# A nanobody against a bacterial YCII-related domain-containing protein

Target sequence: MSEKSAEVEAIKSKMLKKSYYLMFRNVVDGSRVPDLMLDHYQWLINLEKQGKVFASGPMFDKEGEKSAGITVFSTETWEEAEALAADDPFCASGAMEFSLKRWQINEGRINIAVDFSDSTFSIA

Starting nanobody (VHH, 113 residues): QVQLQESGGGLVQPGGSLRLSCAASGTISIKYAMGWYRQAPGKERELVASISSSGRTYYAESVEGRFTISRDNVKNTLYLQMNSLKPEDTAMYYCRDFVRRSWGQGTQVTVSS

Computed backbone of the complex, before any changes:
Amino acid sequence: MSEKSAEVEAIKSKMLKKSYYLMFRNVVDGSRVPDLMLDHYQWLINLEKQGKVFASGPMFDKEGEKSAGITVFSTETWEEAEALAADDPFCASGAMEFSLKRWQINEGRINIAVDFSDSTFSIA
Amino acid sequence: QVQLQESGGGLVQPGGSLRLSCAASGTISIKYAMGWYRQAPGKERELVASISSSGRTYYAESVEGRFTISRDNVKNTLYLQMNSLKPEDTAMYYCRDFVRRSWGQGTQVTVSS
């Protein structure tokens, strides 16, 4: 192992290495999407409250065109993430299909401010 | 090793009924999201009916009111009850596990006078 390879391994050994499961959606029958939107948000918010969703939201291209969103599951297993993803009303109805990737977070920073005077918080 | 096996297809007259079964085995559990698709010759495979893990059902417009998806968790079996069959329902019918995205081998339904 070269010295540079050993330095890389030393850096990697200190990383967070926390895994999440990224759900990507692809539209199959977009005509159904508007009628399913409320069910989709209720499904997401319910999972968020259970601690199963780390983050979720739409994606936009450079021109501001909205595409199908990404959902990041914080489940213990790939199999649990698959089961949750298949129950997305968009996917269970056949309006969309999904794919998963395991995403290992190595680097990043979260800053949280909490104002005690009115019990508000912000994320920067 | 076949993990999804469809049965119950056949030849039936217009207006008739058939009940399709999909037996799941191995790692596949029908308690999760499952669906029935169909494919007529020269056409793309289309979703006919699906059921979520919570039991919510979804149907293609062309079959709503005529077809009913259901399951038996004890037998690990998914069903499609098809009533008031029309010639345009003629197709190969497939069971699909939405979690694994696995397909069965299909069962032929032919509606002809």
């Amino acid at each position: 192992m070269s010295e540079k390879s050993a330095e890389v391994e030393a850096i990697k050994s200190k990383m967070l290495k926390k895994s999440y499961y990224l759900m990507f959606r692809n539209v199959v029958d977009g005509s159904r999407v508007p009628d399913l939107m409320l069910d989709h948000y209720q499904w997401l918010i319910n999972l968020e409250k259970q601690g199963k969703v780390f983050a979720s939201g739409p994606m936009f291209d450079k021109e501001g065109e909205k595409s199908a969103g990404i959902t990041v599951f914080s489940t213990e297993t790939w199999e649990e993430a698959e089961a949750l993803a298949a129950d997305d009303p968009f996917c269970a109805s056949g309006a969309m299909e999904f794919s998963l990737k395991r995403w290992q977070i190595n680097e990043g920073r979260i800053n949280i401010a909490v104002d005690f005077s009115d019990s508000t918080f912000s994320i920067a | 090793q076949v993990q999804l096996q469809e049965s119950g297809g056949g030849l039936v007259q217009p207006g008739g009924s058939l009940r399709l079964s999909c037996a799941a085995s191995g790692t596949i559990s029908i308690k999760y999201a499952m669906g029935w698709y169909r494919q007529a010759p020269g056409k793309e495979r289309e979703l006919v009916a699906s059921i979520s893990s919570s039991g919510r059902t979804y149907y293609a417009e062309s079959v709503e009111g005529r077809f009913t998806i259901s399951r038996d968790n004890v037998k690990n079996t998914l069903y499609l009850q098809m009533n008031s069959l029309k010639p345009e329902d003629t197709a190969m019918y497939y069971c699909r596990d939405f979690v694994r995205r696995s397909w069965g081998q299909g069962t032929q339904v032919t509606v002809s006078s």

The site is mostly helical, spanning target R32, L36, D39 and the stretch from E79 to S93, with loop residue G94 and strand residues F98 and S99 alongside. Numbering is sequential along each chain, not by an antibody scheme.

All structures and binding changes here are computed, and none is confirmed by measurement. Each trial mutates the incumbent, the best binder so far.

## CDR1 and CDR3

Trial 1. In your opinion, does A33K+R56K+R96Q+V99R push affinity up or down?

Result: Far down, by prediction. In the incumbent, binder A33 and V99 rest against target A86, E82 and A83, while binder R56 and R96 form salt bridges with target D39 and E97. The variant has no reliable pose. Long, charged side chains may crowd the alanine surface, but no single mutation can be blamed.

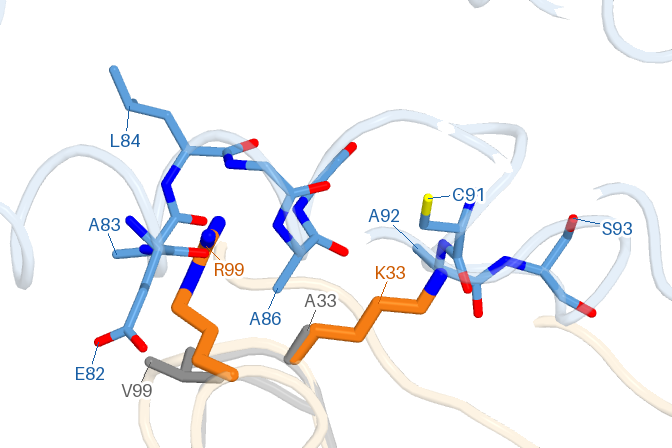
V99R and A33K overlaid on the incumbent's pose near target E82, A83 and A86, with old side chains gray, new ones orange and target residues blue. Throughout, dashed lines are the polar contacts of just the one model drawn; some don't hold up in repeat predictions, and the text doesn't count them.

Trial 2. What happens to binding with Y32K?

Result: It likely goes down. In CDR1, Y32 lies against target A83, which lysine only grazes. An alanine's methyl group offers a charge nothing, so a nonpolar surface probably suits it better.

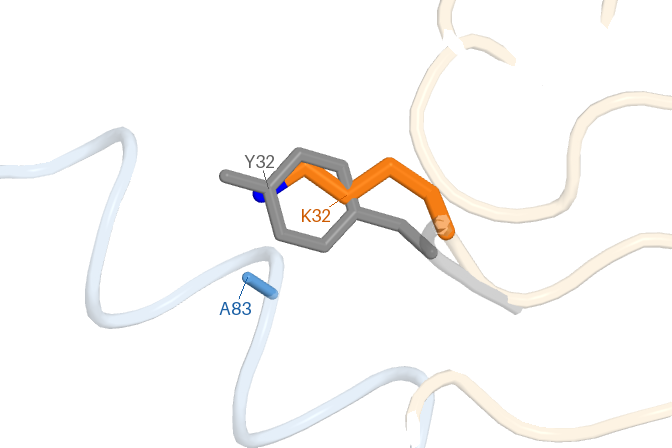
Y32K beside target A83.

Trial 3. Would Y32V+F98W be a stronger or weaker candidate?

Result: Weaker, the prediction suggests. Valine loses steady contact with target A83, perhaps being too short. In CDR3, binder F98 packs against target A92, whereas tryptophan merely brushes it and several neighbours. Either change could be responsible.

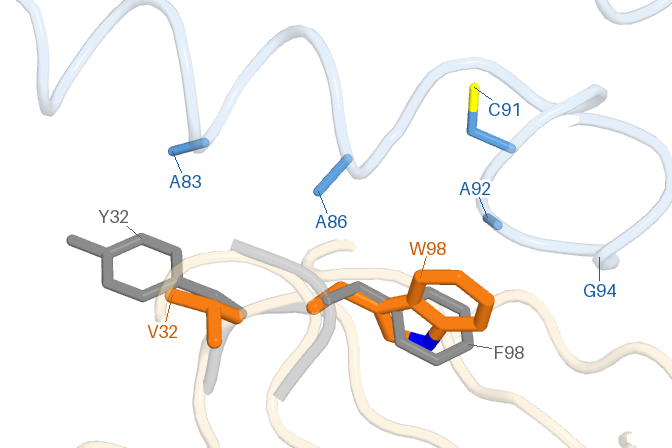
F98W and Y32V with target A83, A86, C91 and A92.

Trial 4. Do you classify binding with R96Y as increased, decreased or unchanged?

Result: Essentially unchanged in the model. This CDR3 position loses its salt bridge to target E97, while binder Y58 gains contact with target P89. The bridge seems dispensable, or its loss is offset. The incumbent stays.

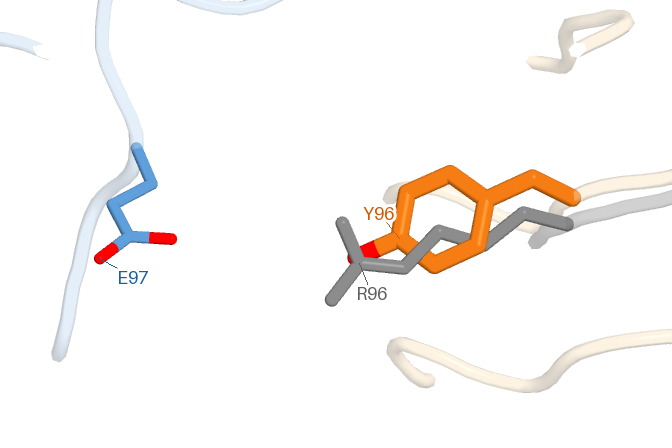
R96Y near target E97.

Trial 5. With R100Y+R101P, does the binder become less sticky?

Result: Yes, it is predicted to be far less sticky. In CDR3, R100 pairs with target E82, and R101 packs against target F98 and hydrogen-bonds to its backbone. The variant finds no dependable pose. Tyrosine removes a charge and proline cannot donate a hydrogen bond, so both are plausible causes.

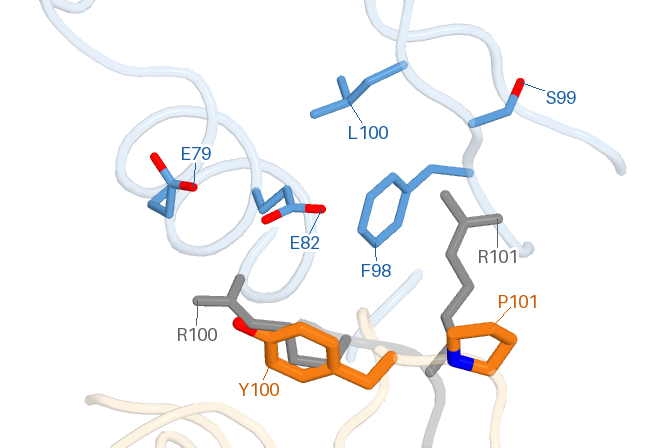
R101P and R100Y overlaid on the incumbent's pose near target E82, F98 and S99.

## CDR2 and the neighbouring loops

Trial 6. If the incumbent acquires S53Y, which way does binding move?

Result: Downward, most likely. Binder S53 hydrogen-bonds to target D87 through both backbone and side chain. Tyrosine keeps the backbone bond but trades the other for packing, and binder R101 stops packing against target F98. Serine's short reach appears better matched to this carboxylate.

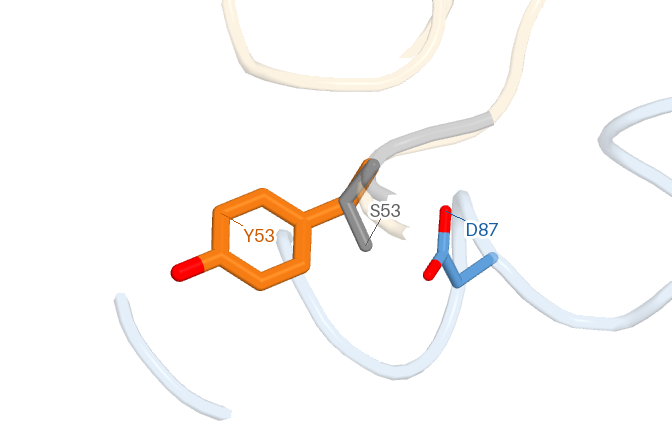
S53Y beside target D87.

Trial 7. Do you think Y58L+R96N raises or lowers affinity?

Result: It lowers predicted affinity sharply. Binder Y58 covers target L36, A92 and S93, and binder R96 pairs with target E97; the variant cannot be placed with confidence. Since R96Y is tolerated, suspicion falls on losing the broad ring at 58, though neither mutation is isolated.

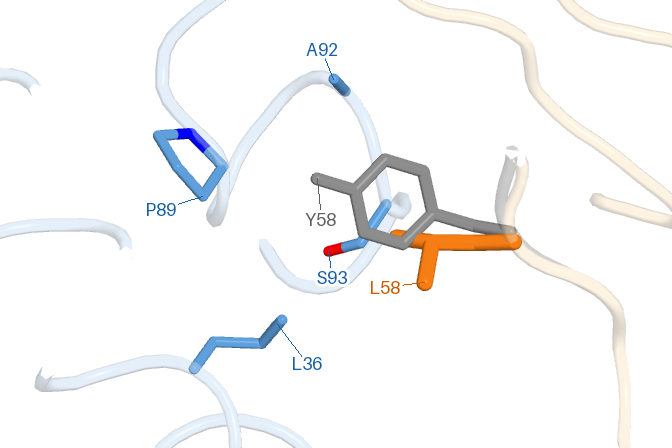
Y58L overlaid on the incumbent's pose among target L36, P89, A92 and S93.

Trial 8. What becomes of binding with S52L+Y58T?

Result: It likely falls a long way. Binder S52 only skims target D87 and A92, so leucine adds bulk at a light contact, while threonine removes the ring at 58. No convincing pose emerges, and this trial cannot separate the two.

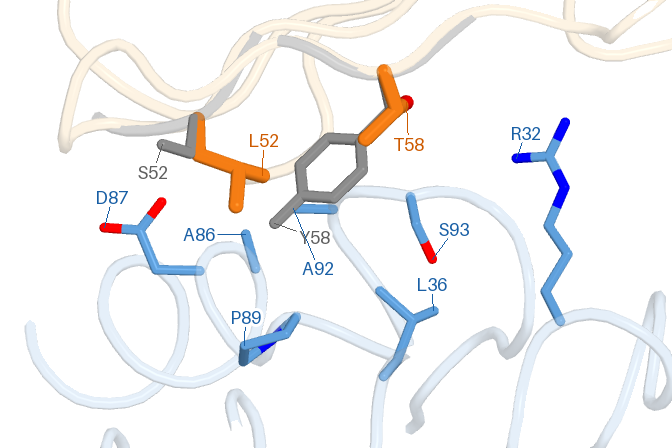
Y58T and S52L overlaid on the incumbent's pose near target L36, D87 and A92.

Trial 9. Is Y32F+Y59R+F98L+R101P a stronger or weaker candidate?

Result: Much weaker, by prediction. The original residues meet target A83, R32 (faintly), A92 and F98, respectively, and the variant's placement is uncertain. R101P also appears in trial 5, making it a suspect without isolating it.

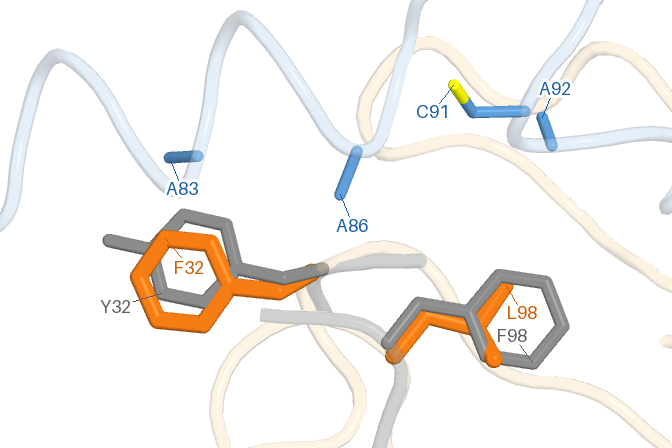
F98L and Y32F with target A83, A86, C91 and A92.

## The target strand and the L36–S93 patch

Trial 10. Is binding with R101K increased, decreased or unchanged?

Result: Increased in the model, and this becomes the incumbent. Like arginine, lysine packs against target F98 and hydrogen-bonds to its backbone. Both side chains are long and positive, and the contacts do not explain the gain.

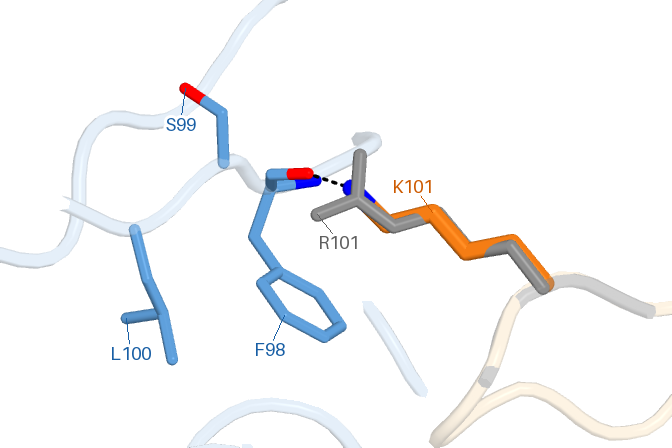
R101K beside target F98, S99 and L100.

Trial 11. Does Y58D make the binder less sticky?

Result: Yes, it is expected to be far less sticky. The ring covering target L36, A92 and S93 becomes a short, charged group, and no trustworthy pose remains. Aspartate is probably a poor cover for this largely nonpolar patch.

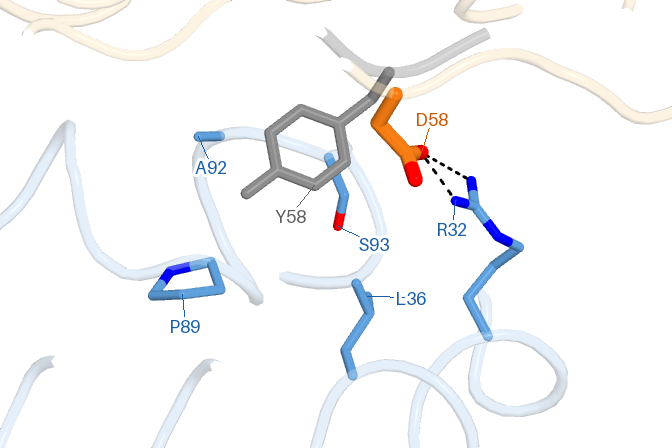
Y58D among target R32, L36, P89, A92 and S93.

Trial 12. Suppose the incumbent takes Y58T: where does binding go?

Result: Steeply downward, most likely. Again the binder has no settled pose. Threonine is neutral, so charge cannot be the whole story at 58; lost coverage of the patch fits all the replacements. This mutation alone could account for trial 8.

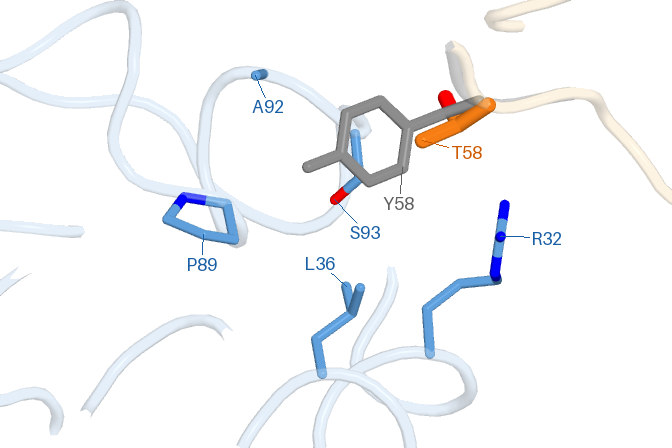
Y58T overlaid on the incumbent's pose near target L36, P89, A92 and S93.

Trial 13. Would you say A33H+S53N+Y58V+K101W pushes affinity up or down?

Result: Far down, as computed. These positions engage target A86, D87, the L36 patch and F98, respectively, and the variant has no reliable pose. Losing Y58 may suffice, so we learn little about the others.

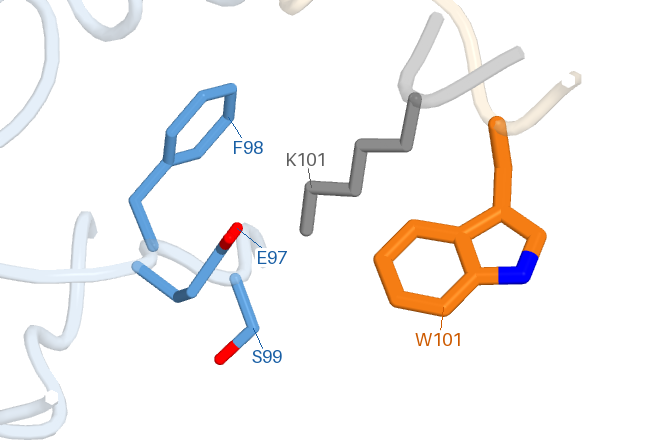
K101W overlaid on the incumbent's pose near target E97, F98 and S99.

## The alanine surface and target R32

Trial 14. What happens to binding with F98L?

Result: It likely stays put, and the incumbent stands. The binder's phenylalanine packs against target C91 and A92; leucine only brushes target A86, A92 and F98. Meanwhile binder V99 gains contact with target A86, perhaps compensating. An aromatic ring seems optional here.

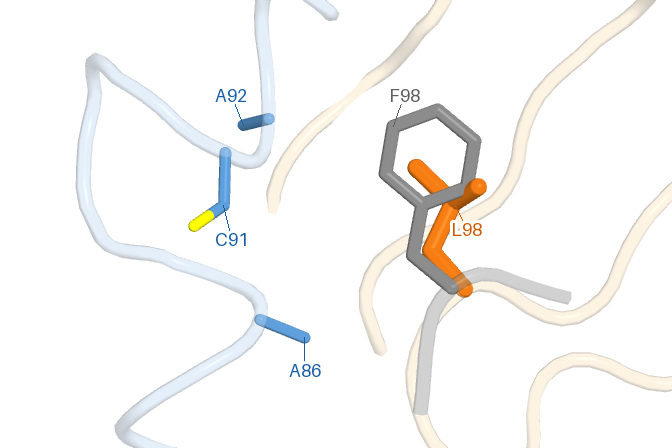
F98L near target A86, C91 and A92.

Trial 15. Would Y59D make a stronger or weaker candidate?

Result: Neither; it is predicted to be about equivalent, and is not kept. Tyrosine and aspartate at this CDR2 position both just graze target R32. Opposite charges apparently bring little when no salt bridge forms.

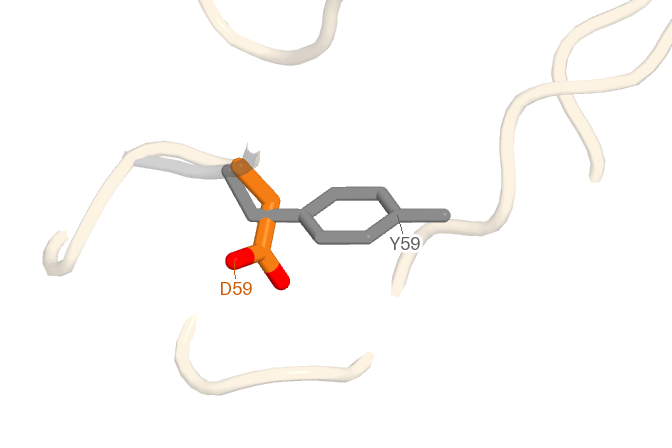
Y59D, with no target residue close enough to be drawn.

Trial 16. How do you classify binding with Y32L+Y59F: increased, decreased or unchanged?

Result: Roughly unchanged by prediction, so neither is kept. Leucine preserves the packing on target A83, consistent with a need for nonpolar reach at 32. Binder F59 makes a backbone hydrogen bond to target R32, but binder V99 loses contact with target A83.

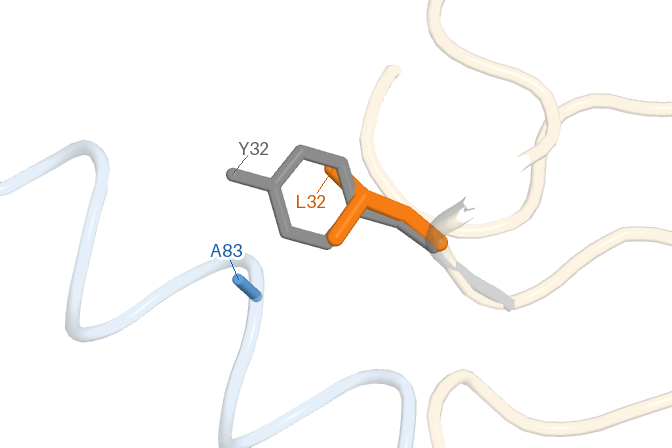
Y32L beside target A83.

Trial 17. With F98L+V99P, is the binder less sticky?

Result: No, it is modelled as stickier, and both mutations join the incumbent. Binder L98 touches the target only lightly, while P99 extends valine's packing on target E82 and A83 to A86. Because F98L alone is neutral, proline probably supplies the gain, at least alongside leucine. Its compact ring may suit the flat alanine surface and stiffen CDR3.

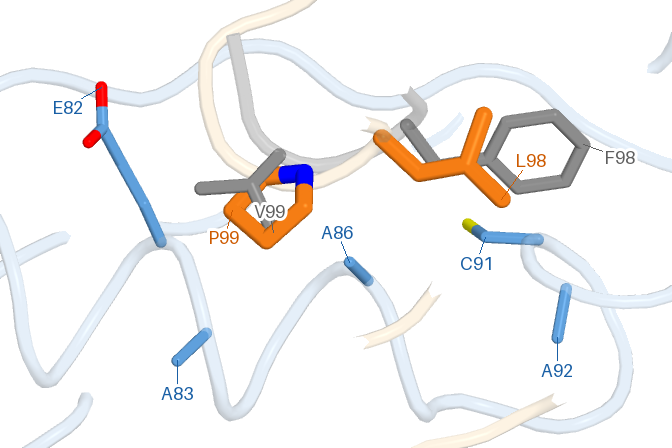
V99P and F98L with target E82, A83, A86 and A92.

## Around target D87 and A92

Trial 18. If the incumbent acquires I28V+I30V+S52I+T57K, which way does binding move?

Result: Upward, most likely, and all four are carried forward. Binder positions 28 and 30 in CDR1 and 57 in CDR2 make no steady contact before or after. Isoleucine at 52 turns serine's glancing touch on target D87 into packing. That is a plausible explanation, but no variant isolates it.

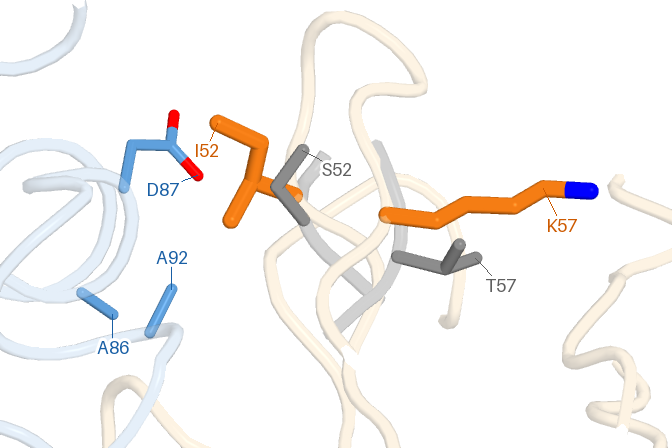
S52I and T57K near target A86, D87 and A92.

Trial 19. In your view, does S50G+S53F+Y58K+R100I raise or lower affinity?

Result: It lowers predicted affinity greatly. Binder S50 and S53 hydrogen-bond to the target's A92 backbone and D87, respectively. Binder Y58 now also covers target P89 and hydrogen-bonds to D39, while binder R100 only skims target E79 and E82. The variant strips three hydroxyls from the interface and has no dependable pose, though the blame cannot be divided.

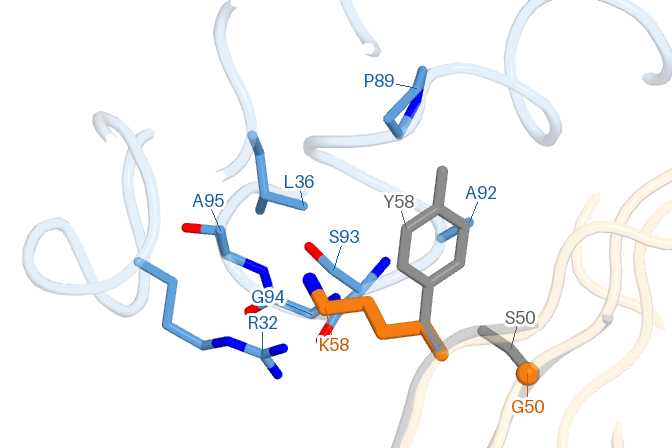
Y58K and S50G overlaid on the incumbent's pose near target L36, P89, A92 and S93.

## What this target wants

The best design, from trial 18, carries I28V+I30V+S52I+T57K+F98L+V99P+R101K. It is predicted to bind far better than the start, with a confidently modelled interface.

Final sequence: QVQLQESGGGLVQPGGSLRLSCAASGTVSVKYAMGWYRQAPGKERELVASIISSGRKYYAESVEGRFTISRDNVKNTLYLQMNSLKPEDTAMYYCRDLPRKSWGQGTQVTVSS

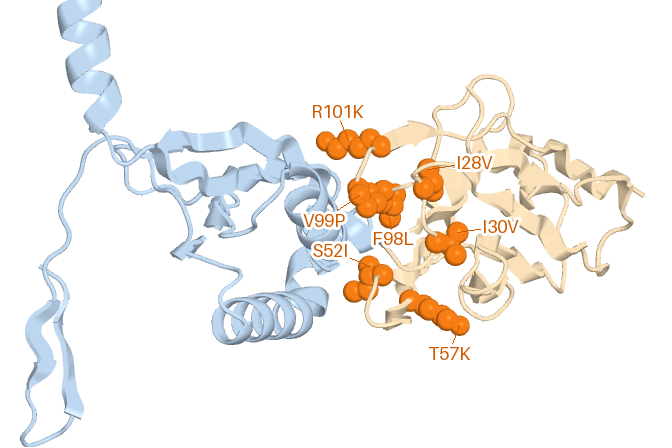
The whole final complex, target pale blue and binder pale orange, with side chains that differ from the start as orange spheres.

Above all, the predictions favor tyrosine at binder 58, covering target L36, P89, A92 and S93 and hydrogen-bonding to D39. They favor serine at 53 for target D87, with I52 packing alongside. Binder S50 bonds to the target's A92 backbone, binder R56 pairs with target D39, and framework L47 rests on target S93, though none is tested alone.

On the target's A83 and A86, the predictions favor nonpolar shapes: tyrosine or leucine at binder 32, the retained alanine at 33 and proline at 99. Lysine at 101 is preferred against target F98. Binder positions 59, 96 and 98 tolerate some change.

The predictions argue against replacing Y58, putting lysine at 32 or putting a bulky ring at 53. Proline at 101 also deserves caution, although it appears only in combinations.